The target was an HTH araC/xylS-type domain-containing protein from Paenibacillus.

Target sequence: MMVTTTLETEVENRGQIKLTGKHQQIVDTMLRHINQHYMEPNLSVETLVDITGLSTNYVRRVFKAATSQSFSEYTARLRFQKVKELLTETDLPAVRIGERVGFINSSYFYVSFKKFTGKTPDLYRKHYKEATN

Starting nanobody, numbered sequentially along the chain: QVQLVESGGGSVQPGESLRLSCQASGRTDNIHILAWYRQAPGKQRELVARISVLGFTVYGDSAWGRFTISRDNTRNTVYLQMTSLNVEDTAVYYCNGIDIDLDSDKPPIDYWGRGTQVTVSS

Modelled complex:
């Protein structure tokens, strides 16, 4: 169940600034695909190009206009949110969690998670488990 | 041609709240992204938050957990609700609007307001 919806379901056609219905369909298609596949290492802007049949530049522009972030930023947020969940809900080693959410390179995973959260994966887990006993 | 006008700045004590407003006027049809930036004396301008016409938000590090961006598309207005203010939040806050023509290859156009001062002091 999604608490937050795309704005076209909440703010559609209410004022002077809006996306067209055609652009809304494109955005919905892209977001649905990302939400279903973000843990796959091969997910890329090119997969969005393939499913929409539109140019790379157009896909990037529509995605940025609709979400205020790039494909890469959006996908990274989903992956790292899932990493946080797995770190706190399981005892899987951090390297296995990185692989499970779509990171091929484990060093890149550790550096990027620390940039995203401010903590290494092991510190994130440790702080959470200490707070919850 | 787009004009952005900020309001709601002022002086407050640490821990207090402020709500900034920015109204866009002119040719606003393609202003898909509205944002707040800030610049403290001697520092570079930094993103506080941005919001798309669809309501997707991105927050800068300084805003995380304390500030909320929202927009009213019927009034072409973007708001910044700031809570738990501290002295490091003292800055000029700028409204930014990004014109993105989805039906062309023209580069996006940035528009900036004149800014509104926020001062946090005892």
């Amino acid at each position: 169940m999604m608490v937050t919806t795309t704005l076209e379901t909440e703010v559609e056609n209410r004022g002077q600034i809006k996306l067209t219905g055609k652009h809304q369909q494109i955005v919905d298609t892209m977001l649905r695909h990302i939400n279903q596949h973000y843990m796959e290492p091969n997910l890329s802007v090119e997969t969005l190009v393939d499913i929409t049949g539109l140019s790379t530049n157009y896909v990037r522009r529509v995605f940025k206009a609709a979400t205020s972030q790039s494909f890469s930023e959006y996908t990274a947020r989903l992956r790292f949110q899932k990493v946080k969940e797995l770190l706190t809900e399981t005892d899987l080693p951090a390297v296995r969690i990185g692989e499970r959410v779509g990171f091929i390179n484990s060093s890149y995973f550790y550096v990027s998670f620390k940039k995203f959260t401010g903590k290494t994966p092991d510190l994130y887990r440790k702080h959470y488990k200490e707070a919850t006993n | 041609q787009v004009q952005l006008v900020e309001s709601g700045g002022g002086s407050v004590q640490p821990g207090e709240s402020l709500r900034l407003s920015c109204q866009a006027s002119g040719r606003t049809d393609n202003i898909h992204i509205l944002a707040w930036y800030r610049q403290a004396p001697g520092k570079q301008r930094e993103l506080v938050a941005r919001i798309s016409v669809l309501g997707f938000t991105v927050y800068g590090d300084s805003a995380w957990g304390r500030f909320t961006i929202s927009r009213d598309n019927t009034r072409n207005t973007v708001y910044l609700q700031m809570t738990s203010l501290n002295v490091e939040d003292t800055a000029v806050y700028y409204c930014n609007g990004i014109d993105i023509d989805l039906d062309s290859d023209k580069p996006p156009i940035d528009y900036w307001g004149r800014g509104t001062q926020v001062t946090v002091s005892s």

All structures and binding effects described here were computed, and none were measured.

The first round tried D105→Y in the binder's CDR3, where the aspartate only grazed target R61. Introduced into the starting design, the replacement produced a large loss in predicted binding. The variant could not be placed on the target with confidence. A negative charge near the arginine may have mattered even without close contact, or the tyrosine ring may have been too bulky. The starting design remained the current lead.

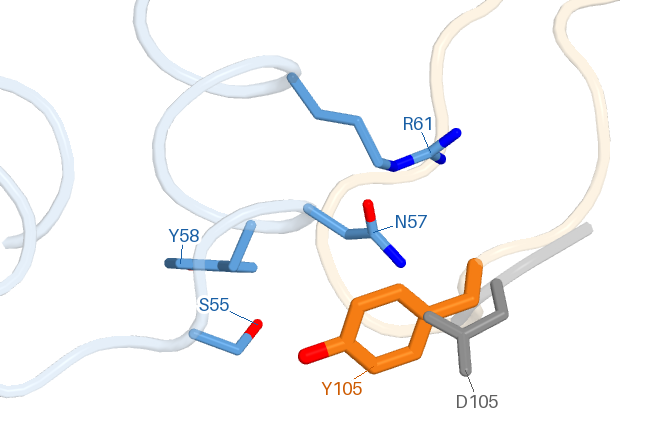
Binder D105→Y is shown with the old side chain in gray, the new one in orange, and target S55, N57, Y58 and R61 in blue. The close-ups each come from a single predicted structure, whose polar contacts are dashed; the discussion ignores those that don't recur across predictions.

Round two made G55→R in CDR2, at a glycine with no consistent target contact. Following the replacement, the modelled complex was about equally stable. The arginine lay against target N13, and binder D61 picked up contact with target M1 and a hydrogen bond to the backbone of target M2. Such contacts near a chain end were perhaps too flexible to add much, and the glycine was kept.

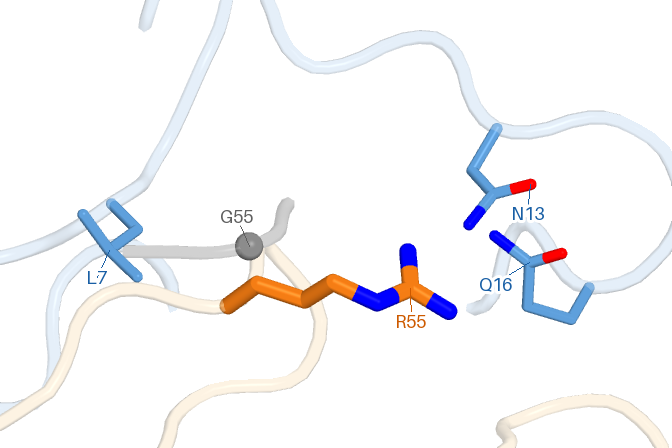
Binder G55→R is shown with target L7, N13 and Q16.

Round three tested S104→A in CDR3, where the serine's backbone hydrogen-bonded to target R61. This replacement in the binder left predicted binding essentially as it was. The alanine only brushed R61, while binder I31 gained contact with target I17 and the backbone of binder T74 bonded to target Q16. Either the serine contributed little or these changes offset one another. The current lead stood.

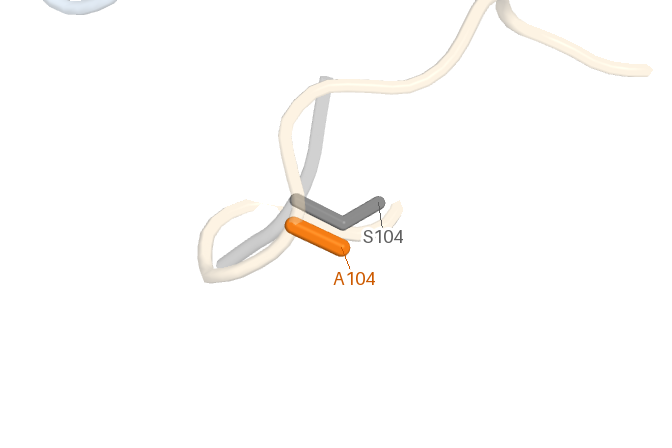
Binder S104→A is shown with no target residue near enough to be drawn.

Round four brought I51→T to CDR2, at an isoleucine that made only glancing contact with target S68. The variant was predicted to be about as good a binder as the current lead. Threonine touched S68 just as lightly, suggesting that neither side chain did much at the interface. The replacement was not carried forward.

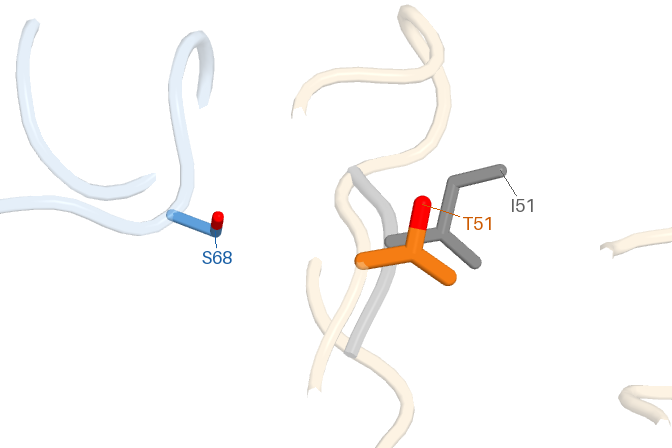
Binder I51→T is shown beside target S68.

Round five tried R50→Y in CDR2. The arginine rested on target S68, hydrogen-bonded to its backbone and formed a salt bridge with target E73, although it also sat near the positive charge of target K64. Introduced into the current lead, R50→Y produced a loss in predicted binding and was dropped. No reliable bound arrangement emerged, but the arginine's polar contacts were plausibly worth more than any relief from charge repulsion.

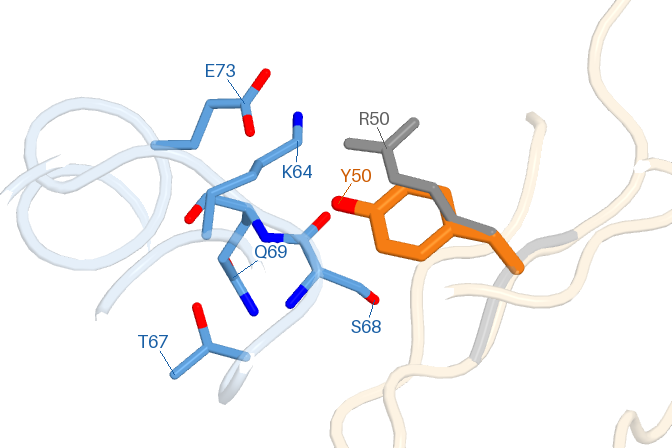
The R50→Y variant is laid onto the earlier design's pose, with target K64, S68 and E73.

Round six made P108→R in CDR3, where the proline scarcely reached target R61. Following the replacement, the complex was predicted to be far less stable. Its geometry was too uncertain to show why. Proline restricts the backbone and may have held the loop in shape, while an arginine could also have repelled R61. The proline stayed.

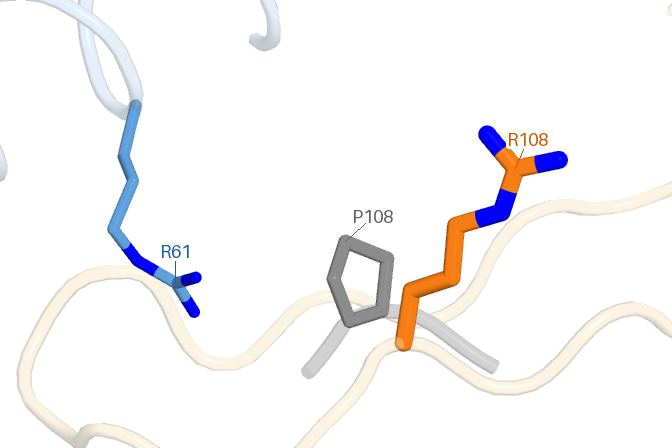
The P108→R variant is overlaid on the earlier design's pose, with target R61.

Round seven tested S52→E in CDR2. The serine nestled against target A66, T67 and S68 and hydrogen-bonded to the backbone of A66. The replacement greatly weakened predicted binding and was discarded. There was no dependable placement for the variant. Glutamate was probably too long for so close a fit, and its carboxylate could not donate a hydrogen bond as the serine hydroxyl could.

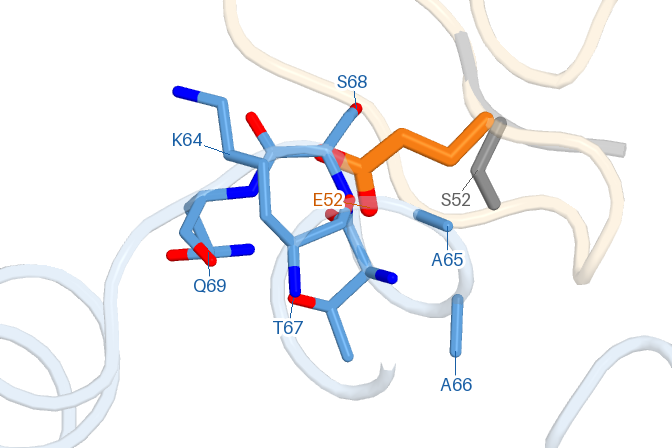
The S52→E variant is laid onto the earlier design's pose, with target K64 through Q69.

Round eight introduced V58→T in CDR2, where the valine leaned on target Q69. The variant was predicted to be a worse binder than the current lead, and its contacts could not be assigned with confidence. Threonine has nearly the shape of valine but swaps a methyl for a hydroxyl, so the position seemed to prefer a nonpolar surface. Valine was retained.

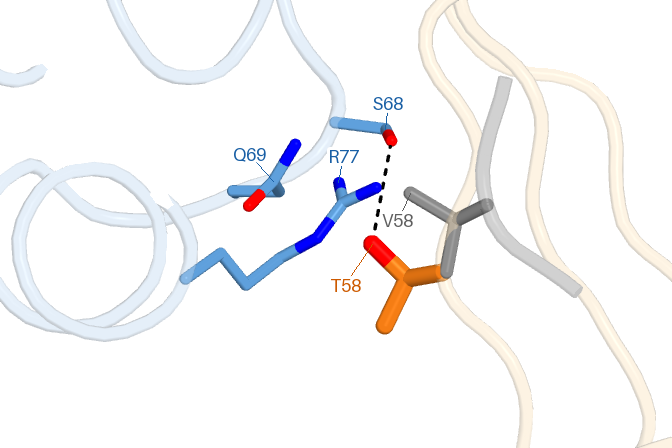
Binder V58→T is shown with target S68, Q69 and R77.

Round nine returned with S104→D to the CDR3 serine whose backbone bonded to target R61. Introduced into the current lead, it produced no clear net change in predicted binding and was not adopted. Aspartate kept the backbone bond but formed no salt bridge. With serine, alanine and aspartate all faring alike, this side chain appeared to matter little.

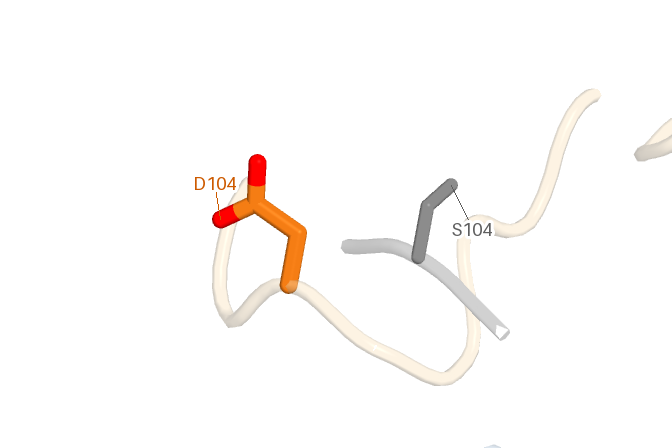
Binder S104→D is shown without target residues, none being close enough to draw.

Round ten made T28→I in CDR1, where the threonine skimmed target Q16 and I17. Following the replacement, the modelled complex was more stable. The isoleucine settled against G15, Q16 and I17 in a target loop. Binder I31 and N76 also gained contact with I17, with N76 hydrogen-bonding to its backbone. A larger nonpolar side chain probably helped to bury I17 and draw the neighbouring residues in. This variant became the current lead.

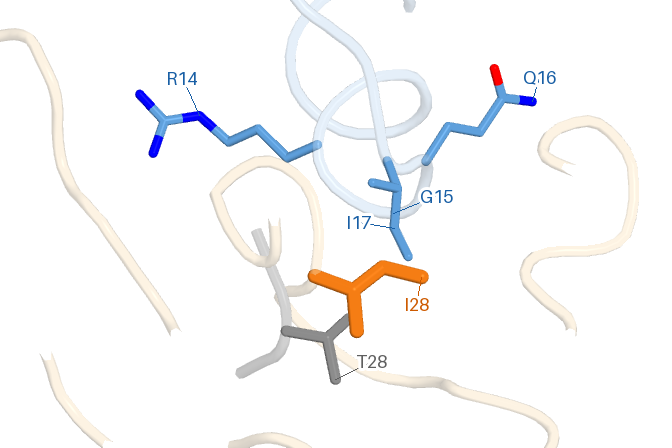
Binder T28→I is shown with target R14, G15, Q16 and I17.

Round eleven tested H32→Y in CDR1. In the current lead, the histidine touched target L19 and A65 and hydrogen-bonded to the backbone of target K18. The replacement strengthened predicted binding and was carried forward alongside T28→I. Tyrosine kept the L19 and A65 contacts without the hydrogen bond. CDR3 also changed its hold on target R61: binder D101 and K106 lost their backbone bonds to it, while binder L102 gained one and binder D105 formed a salt bridge. The benefit may have come from the larger ring covering the nonpolar patch, from this rearrangement, or from both.

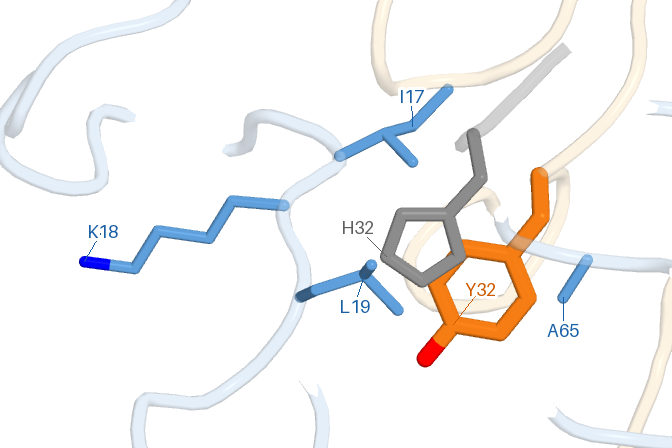
Binder H32→Y is shown with target I17, K18, L19 and A65.

Round twelve tried L102→I in CDR3, where the leucine lay against target H23, R61 and V62 and bonded to R61 through its backbone. The variant was predicted to be a better binder than the current lead and took its place. Isoleucine kept the backbone bond and fitted against target H23, Y58, V62 and A65. Nearby, binder I100 reached target K64, and binder D103 hydrogen-bonded to target Y58. Since leucine and isoleucine are the same size, the likely reason was shape, with branching closer to the backbone better suiting this helical surface.

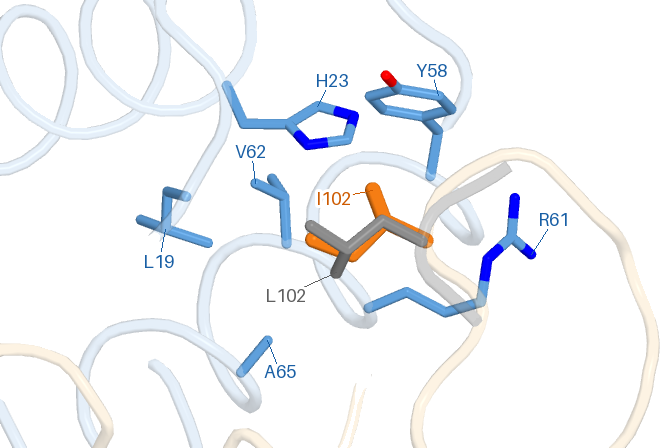
Binder L102→I is shown with target H23, Y58, R61, V62 and A65.

Round thirteen made F56→N in CDR2, where the phenylalanine covered target L31, T67 and Y74. Introduced into the current lead, it produced a loss in predicted binding and was set aside. Asparagine still touched T67, hydrogen-bonded to the backbone of target A66 and used its own backbone to bond to target S68, but it no longer reached L31 or Y74. Hydrogen bonds must compete with water, and these apparently did not repay the lost hydrophobic contact.

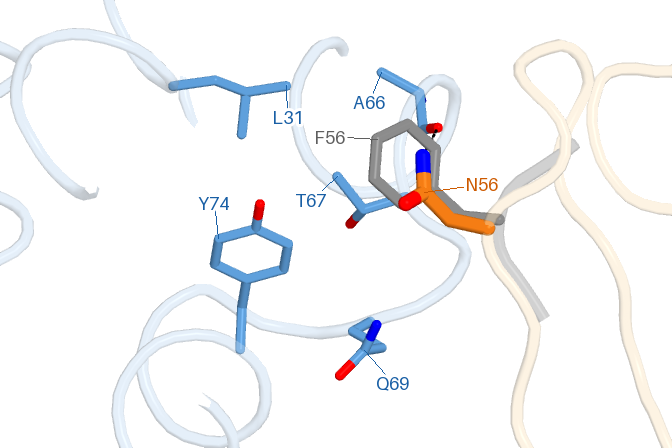
Binder F56→N is shown with target L31, A66, T67 and Y74.

Round fourteen introduced L54→W in CDR2, at a leucine seated on target L19 and A66. Following the replacement, the modelled complex was less stable. Tryptophan kept L19 and extended to target Q24 and V27, but gave up A66. The bulky ring probably could not occupy the leucine's niche, and its longer reach did not compensate. The current lead was unchanged.

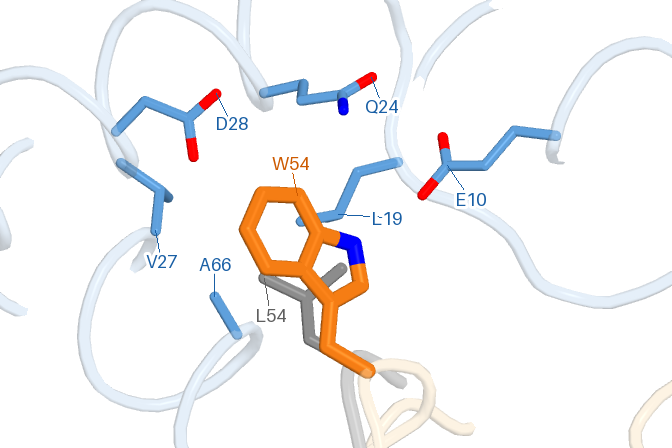
Binder L54→W is shown with target L19, Q24, V27 and A66.

Round fifteen tested I28→S in CDR1, where the isoleucine rested on target I17. The replacement sharply weakened predicted binding and was rejected. Serine made no lasting target contact, and binder V53 also lost touch with I17. Isoleucine had now outperformed both threonine and serine, which supported the inference that this site needed nonpolar bulk.

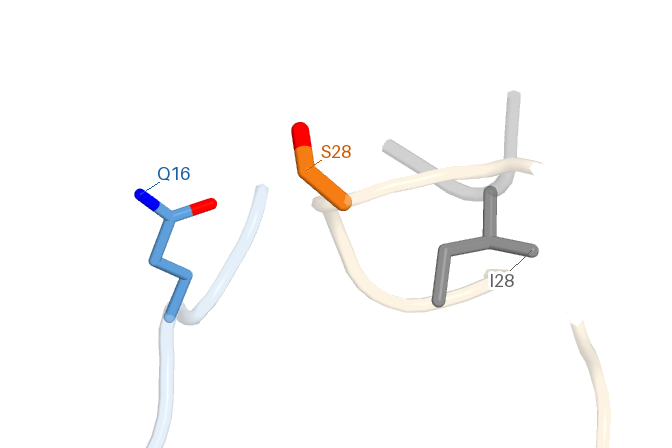
Binder I28→S is shown near target Q16, with the old binder laid onto the new pose.

The best design overall was T28→I/H32→Y/L102→I. It was predicted to bind far better than the starting nanobody, although its interface was modelled with only moderate confidence.

Final sequence: QVQLVESGGGSVQPGESLRLSCQASGRIDNIYILAWYRQAPGKQRELVARISVLGFTVYGDSAWGRFTISRDNTRNTVYLQMTSLNVEDTAVYYCNGIDIDIDSDKPPIDYWGRGTQVTVSS

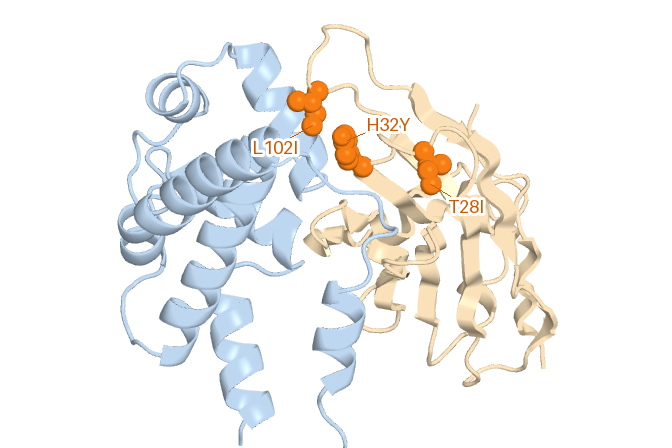
The whole final complex is shown with the target in pale blue, the binder in pale orange and the side chains changed by T28→I/H32→Y/L102→I as orange spheres.

Against this target, the predictions favored well-fitted hydrophobic side chains in all three binder loops. In CDR1, that meant isoleucine at 28 against target I17 and tyrosine at 32 over target L19 and A65. In CDR2, it meant a medium-sized aliphatic residue at 54, an aromatic ring at 56 reaching target L31 and Y74, and nonpolar valine at 58. Beside these, a small hydrogen-bond donor at 52 and arginine at 50 held the target backbone at A66 and S68. In CDR3, the predictions favored isoleucine at 102 among target H23, Y58, V62 and A65, aspartate at 105 facing target R61, and proline at 108.

The replacements tried at binder positions 51, 55 and 104 made little predicted difference. The predictions argued against polar side chains at 28, 56 and 58, extra bulk at 54, a long charged residue at 52, tyrosine in place of the charges at 50 and 105, and arginine at 108.